# Reading a nanobody interface on SAS1032

The nanobody in this tutorial covers a mostly helical surface of the UPF0223 protein SAS1032 from Staphylococcus aureus. Isoleucines and asparagines line this surface, along with charged residues and a loop near the start of the chain.

Target sequence: MEYEYPIDLDWSNEEMISVINFFNHVEKYYESGVTAGDFMGAYKRFKEIVPAKAEEKQIFNTFEKSSGYNSYKAVQDVKTHSEEQRVTAKK

Starting nanobody: EVQLLESGGGEVQPGGSLRLSCAASGFTISDYYMSWYRQAPGKQREWVSIIFYFGFTLYAESVKGRFTISRDNAKNTLYLQMSSLRAEDTAVYYCARIKDLPDFDPDSSSVDYWGQGTLVTVKP

Predicted complex (target, then binder):
Amino acid sequence: MEYEYPIDLDWSNEEMISVINFFNHVEKYYESGVTAGDFMGAYKRFKEIVPAKAEEKQIFNTFEKSSGYNSYKAVQDVKTHSEEQRVTAKK
Amino acid sequence: EVQLLESGGGEVQPGGSLRLSCAASGFTISDYYMSWYRQAPGKQREWVSIIFYFGFTLYAESVKGRFTISRDNAKNTLYLQMSSLRAEDTAVYYCARIKDLPDFDPDSSSVDYWGQGTLVTVKP
């Protein structure tokens, strides 16, 4: 399955891949589950690339329109778990 | 044991096409990001393309529109379809498995396993 990802032409290849990696963790959270530490590590890298909350909100909304996944809710849920816990979206 | 075995290299005329294959064993390729790199004589190894966990692909600018990365999960095999080949594409091509990424480094520090390489020569 292939998802459309929000991409900024100003990002380097390294930054672009890191942002897509974060959204792959959001997809895993909804589809099969993630380890909280892995997810939050990917989110931390995403925030280094996209530090502004306004830009983050725009990118999260764009991804939700294409995927149906709410990245903000995923981050808030995973954030409350210990690093070693596996976390999956509620069904 | 993880192994990556490339094949499909050879000599080709400018404008020609080749398909490289990378047979993986010891792991399931759909569980990992997979990549192609290349190294021309006397140059650093450079990133060519990546296929992400859910199938999205990215390419280095120098090969965009000419190369296509793909995989066959049933055969546990990664492919690189190369077309419109040029002399500057001459290199040893390597299949690579990517370790966990908070950061991708095109200088190959993101790679945990390499194949042996397959030589592609585009005649001048």
């Amino acid at each position: 399955m292939e998802y459309e990802y929000p991409i900024d032409l100003d990002w380097s290849n390294e930054e672009m891949i890191s942002v897509i990696n974060f959204f792959n963790h959001v997809e895993k959270y909804y589809e099969s589950g993630v380890t909280a530490g892995d997810f939050m590590g990917a989110y931390k890298r995403f925030k280094e690339i996209v530090p502004a909350k306004a830009e983050e909100k725009q990118i999260f909304n764009t991804f939700e329109k294409s995927s149906g996944y709410n990245s903000y809710k995923a981050v808030q849920d995973v954030k409350t778990h210990s690093e070693e816990q596996r976390v999956t979206a509620k069904k | 044991e993880v192994q990556l075995l490339e094949s499909g290299g050879g000599e080709v005329q400018p404008g020609g096409s080749l398909r490289l294959s990378c047979a993986a064993s010891g792991f399931t390729i759909s569980d990992y990001y997979m990549s192609w790199y290349r190294q021309a004589p006397g140059k650093q190894r450079e990133w060519v393309s990546i296929i992400f966990y859910f199938g999205f692909t990215l390419y280095a600018e120098s090969v965009k529109g000419r190369f296509t990365i793909s995989r066959d999960n049933a055969k546990n095999t990664l492919y690189l379809q190369m077309s419109s080949l040029r002399a500057e594409d001459t290199a040893v091509y390597y299949c690579a498995r990517i370790k966990d990424l908070p950061d991708f480094d095109p200088d190959s520090s993101s790679v945990d396993y390499w194949g042996q390489g397959t030589l592609v020569t585009v005649k001048p």

All structures and binding outcomes here are computed predictions, and none comes from an experiment. Numbering runs sequentially along each chain, without an antibody scheme. Each variant is built on and compared with the baseline, the best design so far.

## The aromatic residues of CDR1 and CDR2

What happens when F56H puts a more polar ring in CDR2?

Prediction: The edit is tolerated, scoring about level with the baseline, which stays. Phe56 lies against the target's Tyr5, Ile7 and Ile20. Histidine might cover similar ground, but the variant cannot be placed reliably.

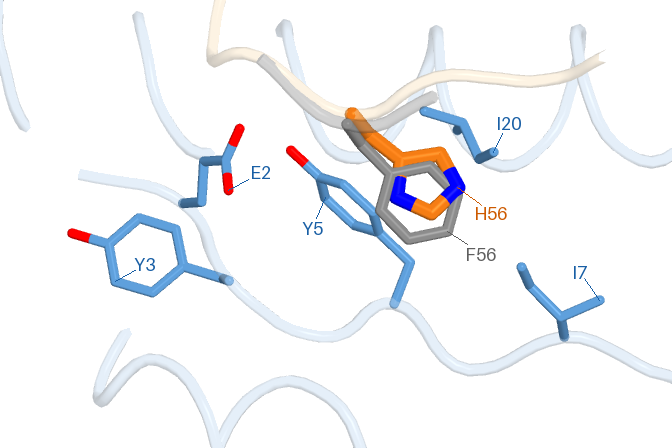
F56H, with the old side chain in gray, the new one in orange, and target residues including Tyr5, Ile7 and Ile20 in blue. Each close-up shows one of several predicted models, with close polar atoms joined by dashes; the text counts only contacts that most of the models share.

How does the same swap fare elsewhere in CDR2, as F52H?

Prediction: The variant is predicted to bind more weakly. Phe52 touches the target's Ile17 and Ile20, whose hydrocarbon side chains probably suit a nonpolar ring better. The new pose is uncertain.

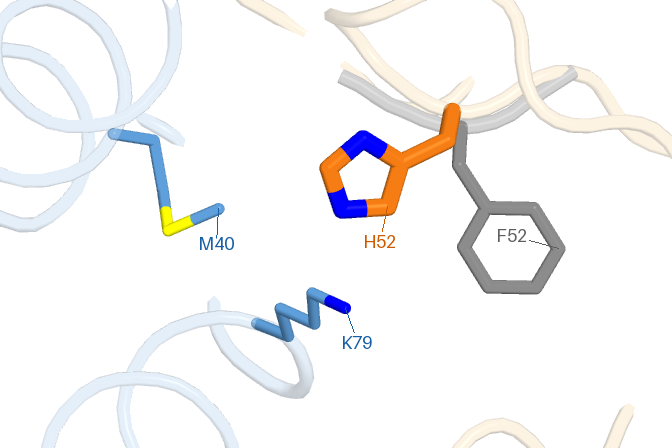
F52H, with the old binder laid onto the new pose, near target Met40 and Lys79.

What does Y33T, a smaller hydroxyl-bearing residue in CDR1, do?

Prediction: It is expected to hurt. Tyr33 rests against the target's Asn21 and Asn24 and hydrogen-bonds to both. Threonine is probably too short to do likewise, though there is no dependable pose to check.

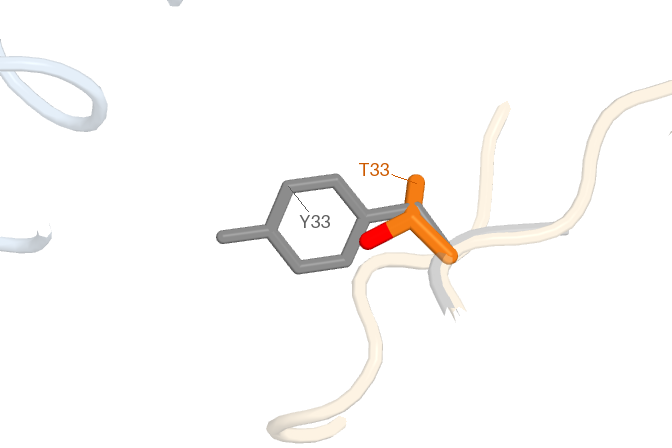
Y33T, with the old binder laid onto the new pose.

And a larger ring there, Y33W?

Prediction: This scores below the baseline, again with uncertain placement. Tryptophan can donate a hydrogen bond, but its shape may not fit the two target asparagines.

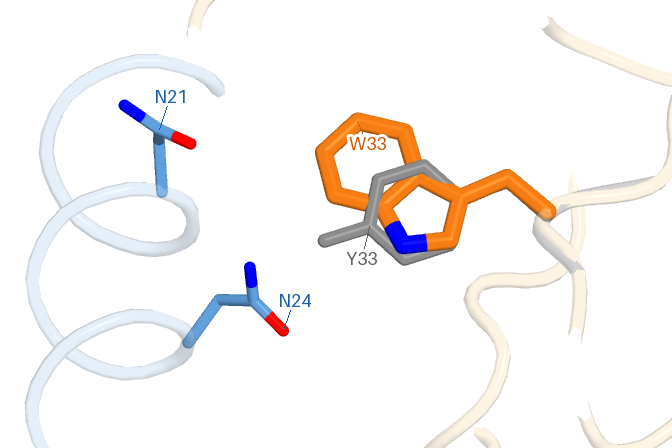
Y33W, with the old binder overlaid on the new pose, beside target Asn21 and Asn24.

## CDR3 near the target's Glu14

What follows when D105S removes a charge from CDR3?

Prediction: The variant scores slightly above the baseline and replaces it. Asp105 has no consistent target partner, while Ser105 just grazes the target's Glu14. Removing an acid near another acid may ease repulsion.

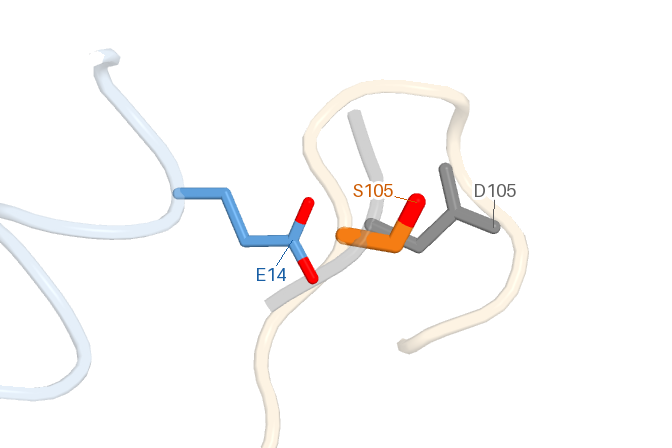
D105S beside target Glu14.

## Positions 54 and 56 of CDR2

How does the design respond to a bulkier ring, F56W?

Prediction: The effect is about neutral, and the baseline stays. Phe56 now touches the target's Tyr5 and Ile20, whereas Trp56 meets Pro6, Ile7, Met16, Ile20 and Phe23. The binder sits differently, so these contacts reflect a new pose as well as a larger ring.

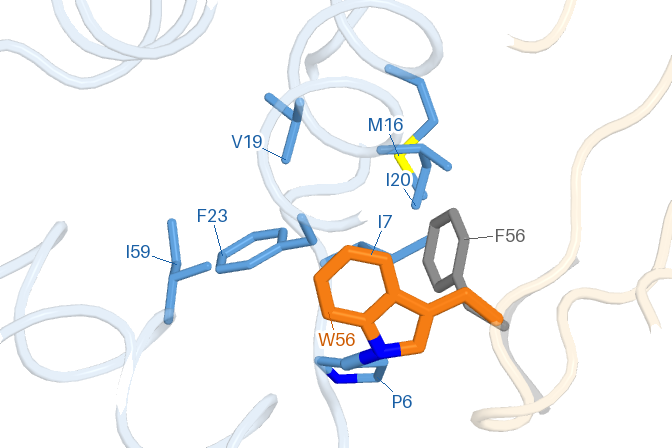
F56W, with the old binder laid onto the new pose, among target Pro6, Ile7, Met16, Ile20 and Phe23.

What about an acid at that position, F56D?

Prediction: The edit is predicted to be very damaging, and no reliable pose emerges. Since both replacement rings are tolerated, the likely problem is trading a ring for a small charged group beside the target's Tyr5 and Ile20.

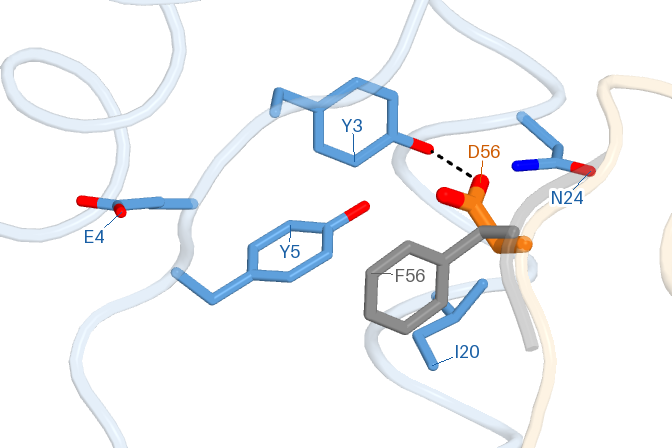
F56D near target Tyr3, Glu4, Tyr5 and Ile20.

What does F54K, exchanging a ring for a positive charge, bring?

Prediction: The variant is predicted to bind much more tightly and becomes the baseline. Phe54 lies against the target's polar Asn24, Glu27 and Lys28. Lys54 keeps the Glu27 contact and forms a salt bridge with target Glu31, probably a better match for this acidic spot. The backbones of binder Tyr59 and Pro102 also gain hydrogen bonds to target Asn13 and Asn21, respectively.

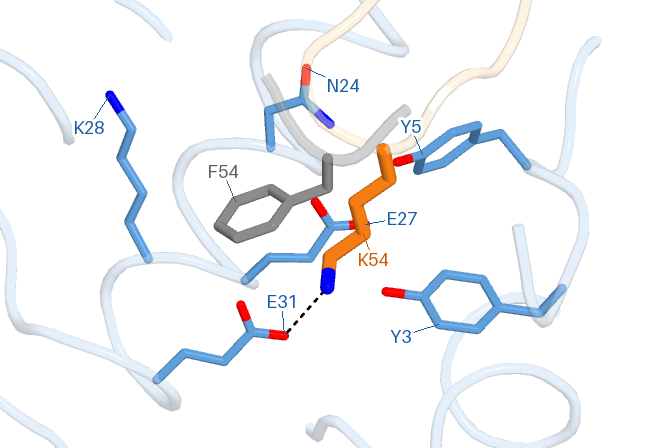
F54K among target Asn24, Glu27, Lys28 and Glu31.

## Contacts from the target's Glu27 to Gly41

How does P102T, replacing a CDR3 proline, fare?

Prediction: The predicted effect is negative. Pro102 touches the target's Asp38 and Gly41, and its backbone hydrogen-bonds to Asn21. Thr102 keeps only the Gly41 contact. Proline's rigidity may position the loop, and gains elsewhere, including a salt bridge from binder Lys54 to target Glu27, do not appear to compensate.

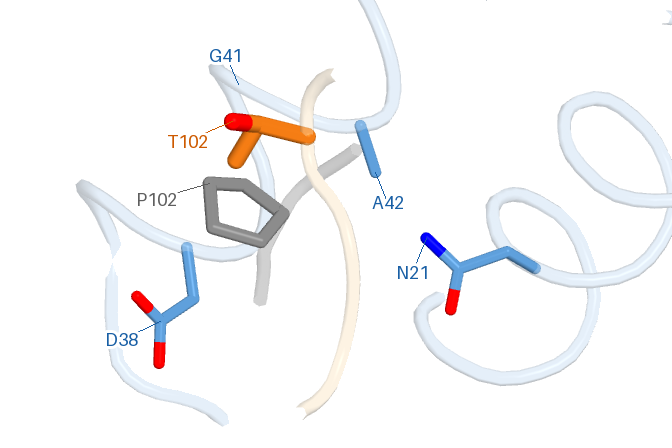
P102T near target Asn21, Asp38 and Gly41.

What if K54G removes that CDR2 side chain altogether?

Prediction: The variant scores far below the baseline. Glycine loses both the contact with target Glu27 and the salt bridge to Glu31. This suggests that lysine contributes something itself, beyond displacing phenylalanine.

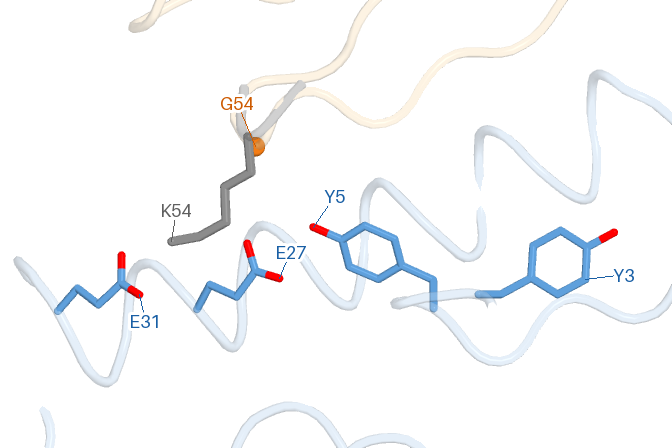
K54G beside target Glu27 and Glu31.

## The helix face around the target's Ile17 and Asn21

Does I50L, a swap between isomers in CDR2, change anything?

Prediction: It is expected to hurt. Both residues touch the target's Ile17, so that contact does not explain the result. The new branching may disturb neighbours: binder Trp47, Phe56 and Leu58 lose contact with target Ile17, Ile7 and Ile20, respectively.

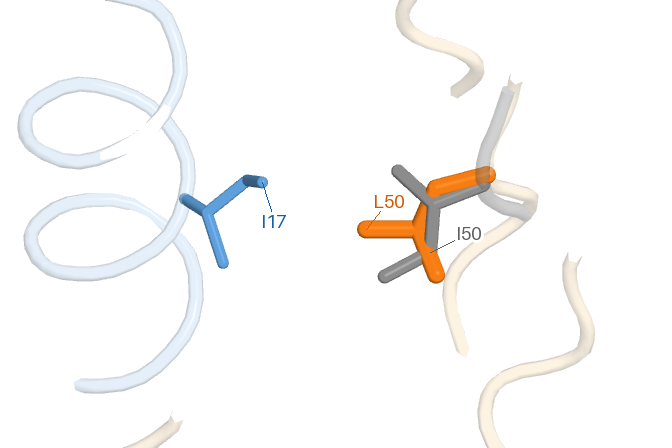
I50L beside target Ile17.

How does an aliphatic side chain in CDR1, Y33L, compare?

Prediction: The variant is predicted to bind more weakly. Leu33 only brushes the target's Asn24, and tyrosine's hydrogen bonds to Asn21 and Asn24 disappear. New bonds from the CDR3 backbone to target Ser18 and Ala42 apparently fall short of replacing them.

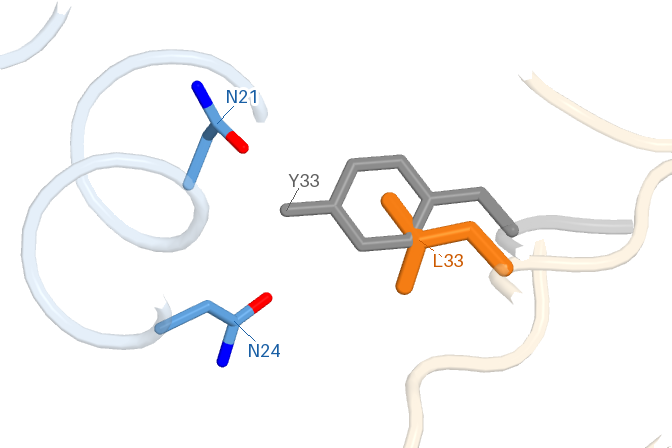
Y33L beside target Asn21 and Asn24.

What happens when L58Y adds a ring to CDR2?

Prediction: The predicted effect is strongly negative. Leu58 nestles against the target's Met16, Ile17 and Ile20. Tyr58 gains a hydrogen bond to target Asn13 but leaves Ile20, and binder Tyr33, Tyr53 and Phe56 also lose interactions. The larger ring may push the surrounding interface out of place.

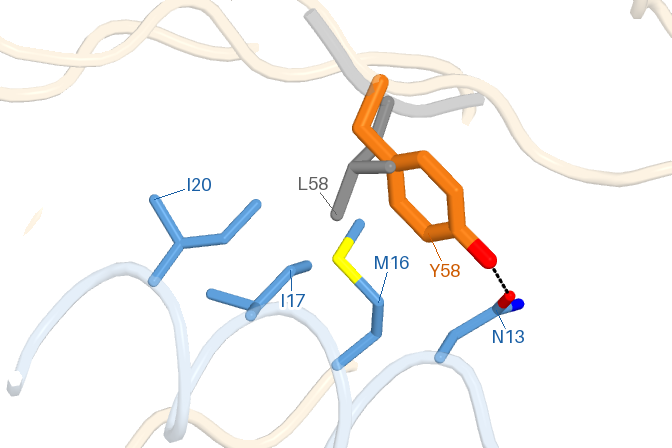
L58Y among target Asn13, Met16, Ile17 and Ile20.

What does Y33F do by removing only a hydroxyl from CDR1?

Prediction: It scores far below the baseline. Phe33 still touches the target's Asn21 and Asn24 but hydrogen-bonds to neither. Together with the other replacements here, this points to a need for a hydroxyl held at tyrosine's reach.

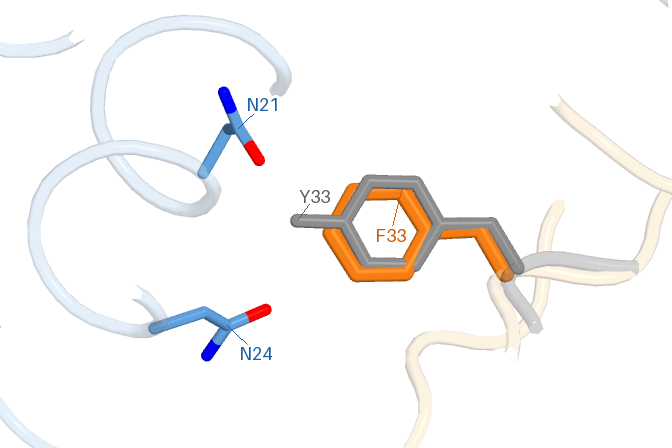
Y33F beside target Asn21 and Asn24.

## Loop contacts at the target's Glu14 and Lys28

How does P106T, another proline replacement in CDR3, fare?

Prediction: The edit is predicted to be advantageous and joins the baseline. Pro106 simply rests against the target's Glu14. Thr106 adds hydrogen bonds to it through both side chain and backbone, plausibly because it offers the hydroxyl and backbone NH that proline lacks. Binder Phe104 also gains contacts with target Glu14 and Ser18, while the backbone bonds from binder Tyr59 and Pro102 are lost.

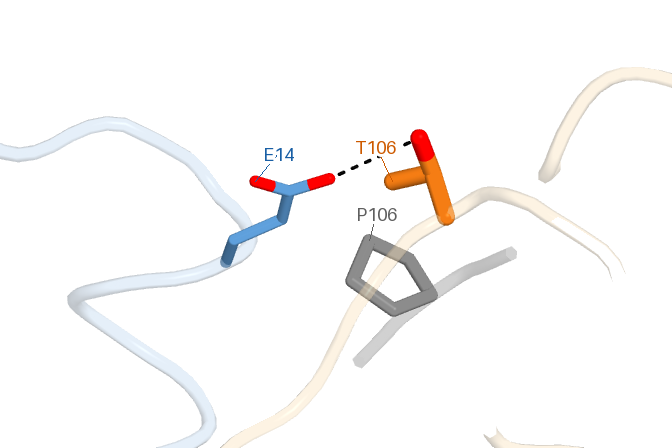
P106T beside target Glu14.

What follows when Y53S shortens a CDR2 side chain?

Prediction: The variant scores below the baseline. Tyr53 spans the target's Asn24 and Lys28, whereas Ser53 only hydrogen-bonds to Asn24. Binder Trp47 and Ile50 also leave target Ile17. The lost packing seems to outweigh new polar contacts, including a salt bridge from binder Asp100 to target Lys28.

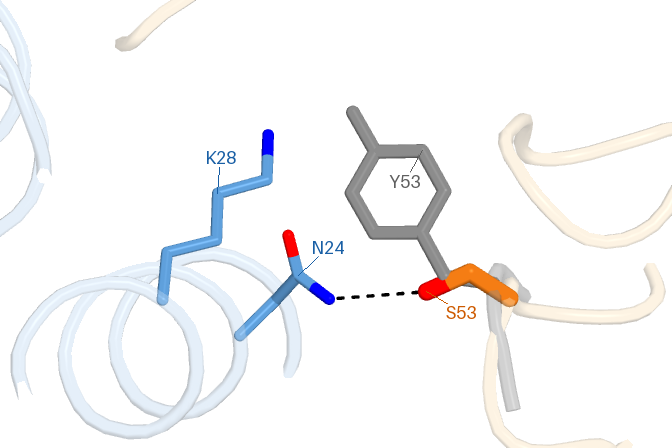
Y53S beside target Asn24 and Lys28.

## What this surface wants from a binder

The best design combines D105S, F54K and P106T, and is predicted to bind much more tightly than the start, with a confidently modelled interface.

Its sequence: EVQLLESGGGEVQPGGSLRLSCAASGFTISDYYMSWYRQAPGKQREWVSIIFYKGFTLYAESVKGRFTISRDNAKNTLYLQMSSLRAEDTAVYYCARIKDLPDFSTDSSSVDYWGQGTLVTVKP

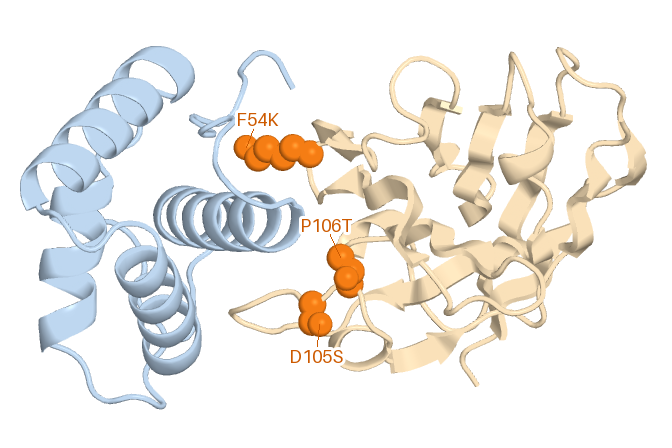
The whole final complex, with the target in pale blue, the binder in pale orange, and side chains that differ from the start as orange spheres.

The predictions favor nonpolar cover for the target's Ile17 and Ile20, supplied by binder Ile50, Phe52, Leu58 and a ring at position 56. Around that patch they favor specific partners: binder Tyr33 for target Asn21 and Asn24, Tyr53 against target Lys28, and Lys54 for target Glu27 and Glu31. In CDR3 they prefer proline at 102, threonine at 106 to hydrogen-bond with target Glu14 and, slightly, serine over aspartate at 105.

They weigh most heavily against an acid at binder position 56, glycine at 54, tyrosine at 58 and removal of the Tyr33 hydroxyl. At positions 53 and 58, a new hydrogen bond does not appear to repay the packing lost with it.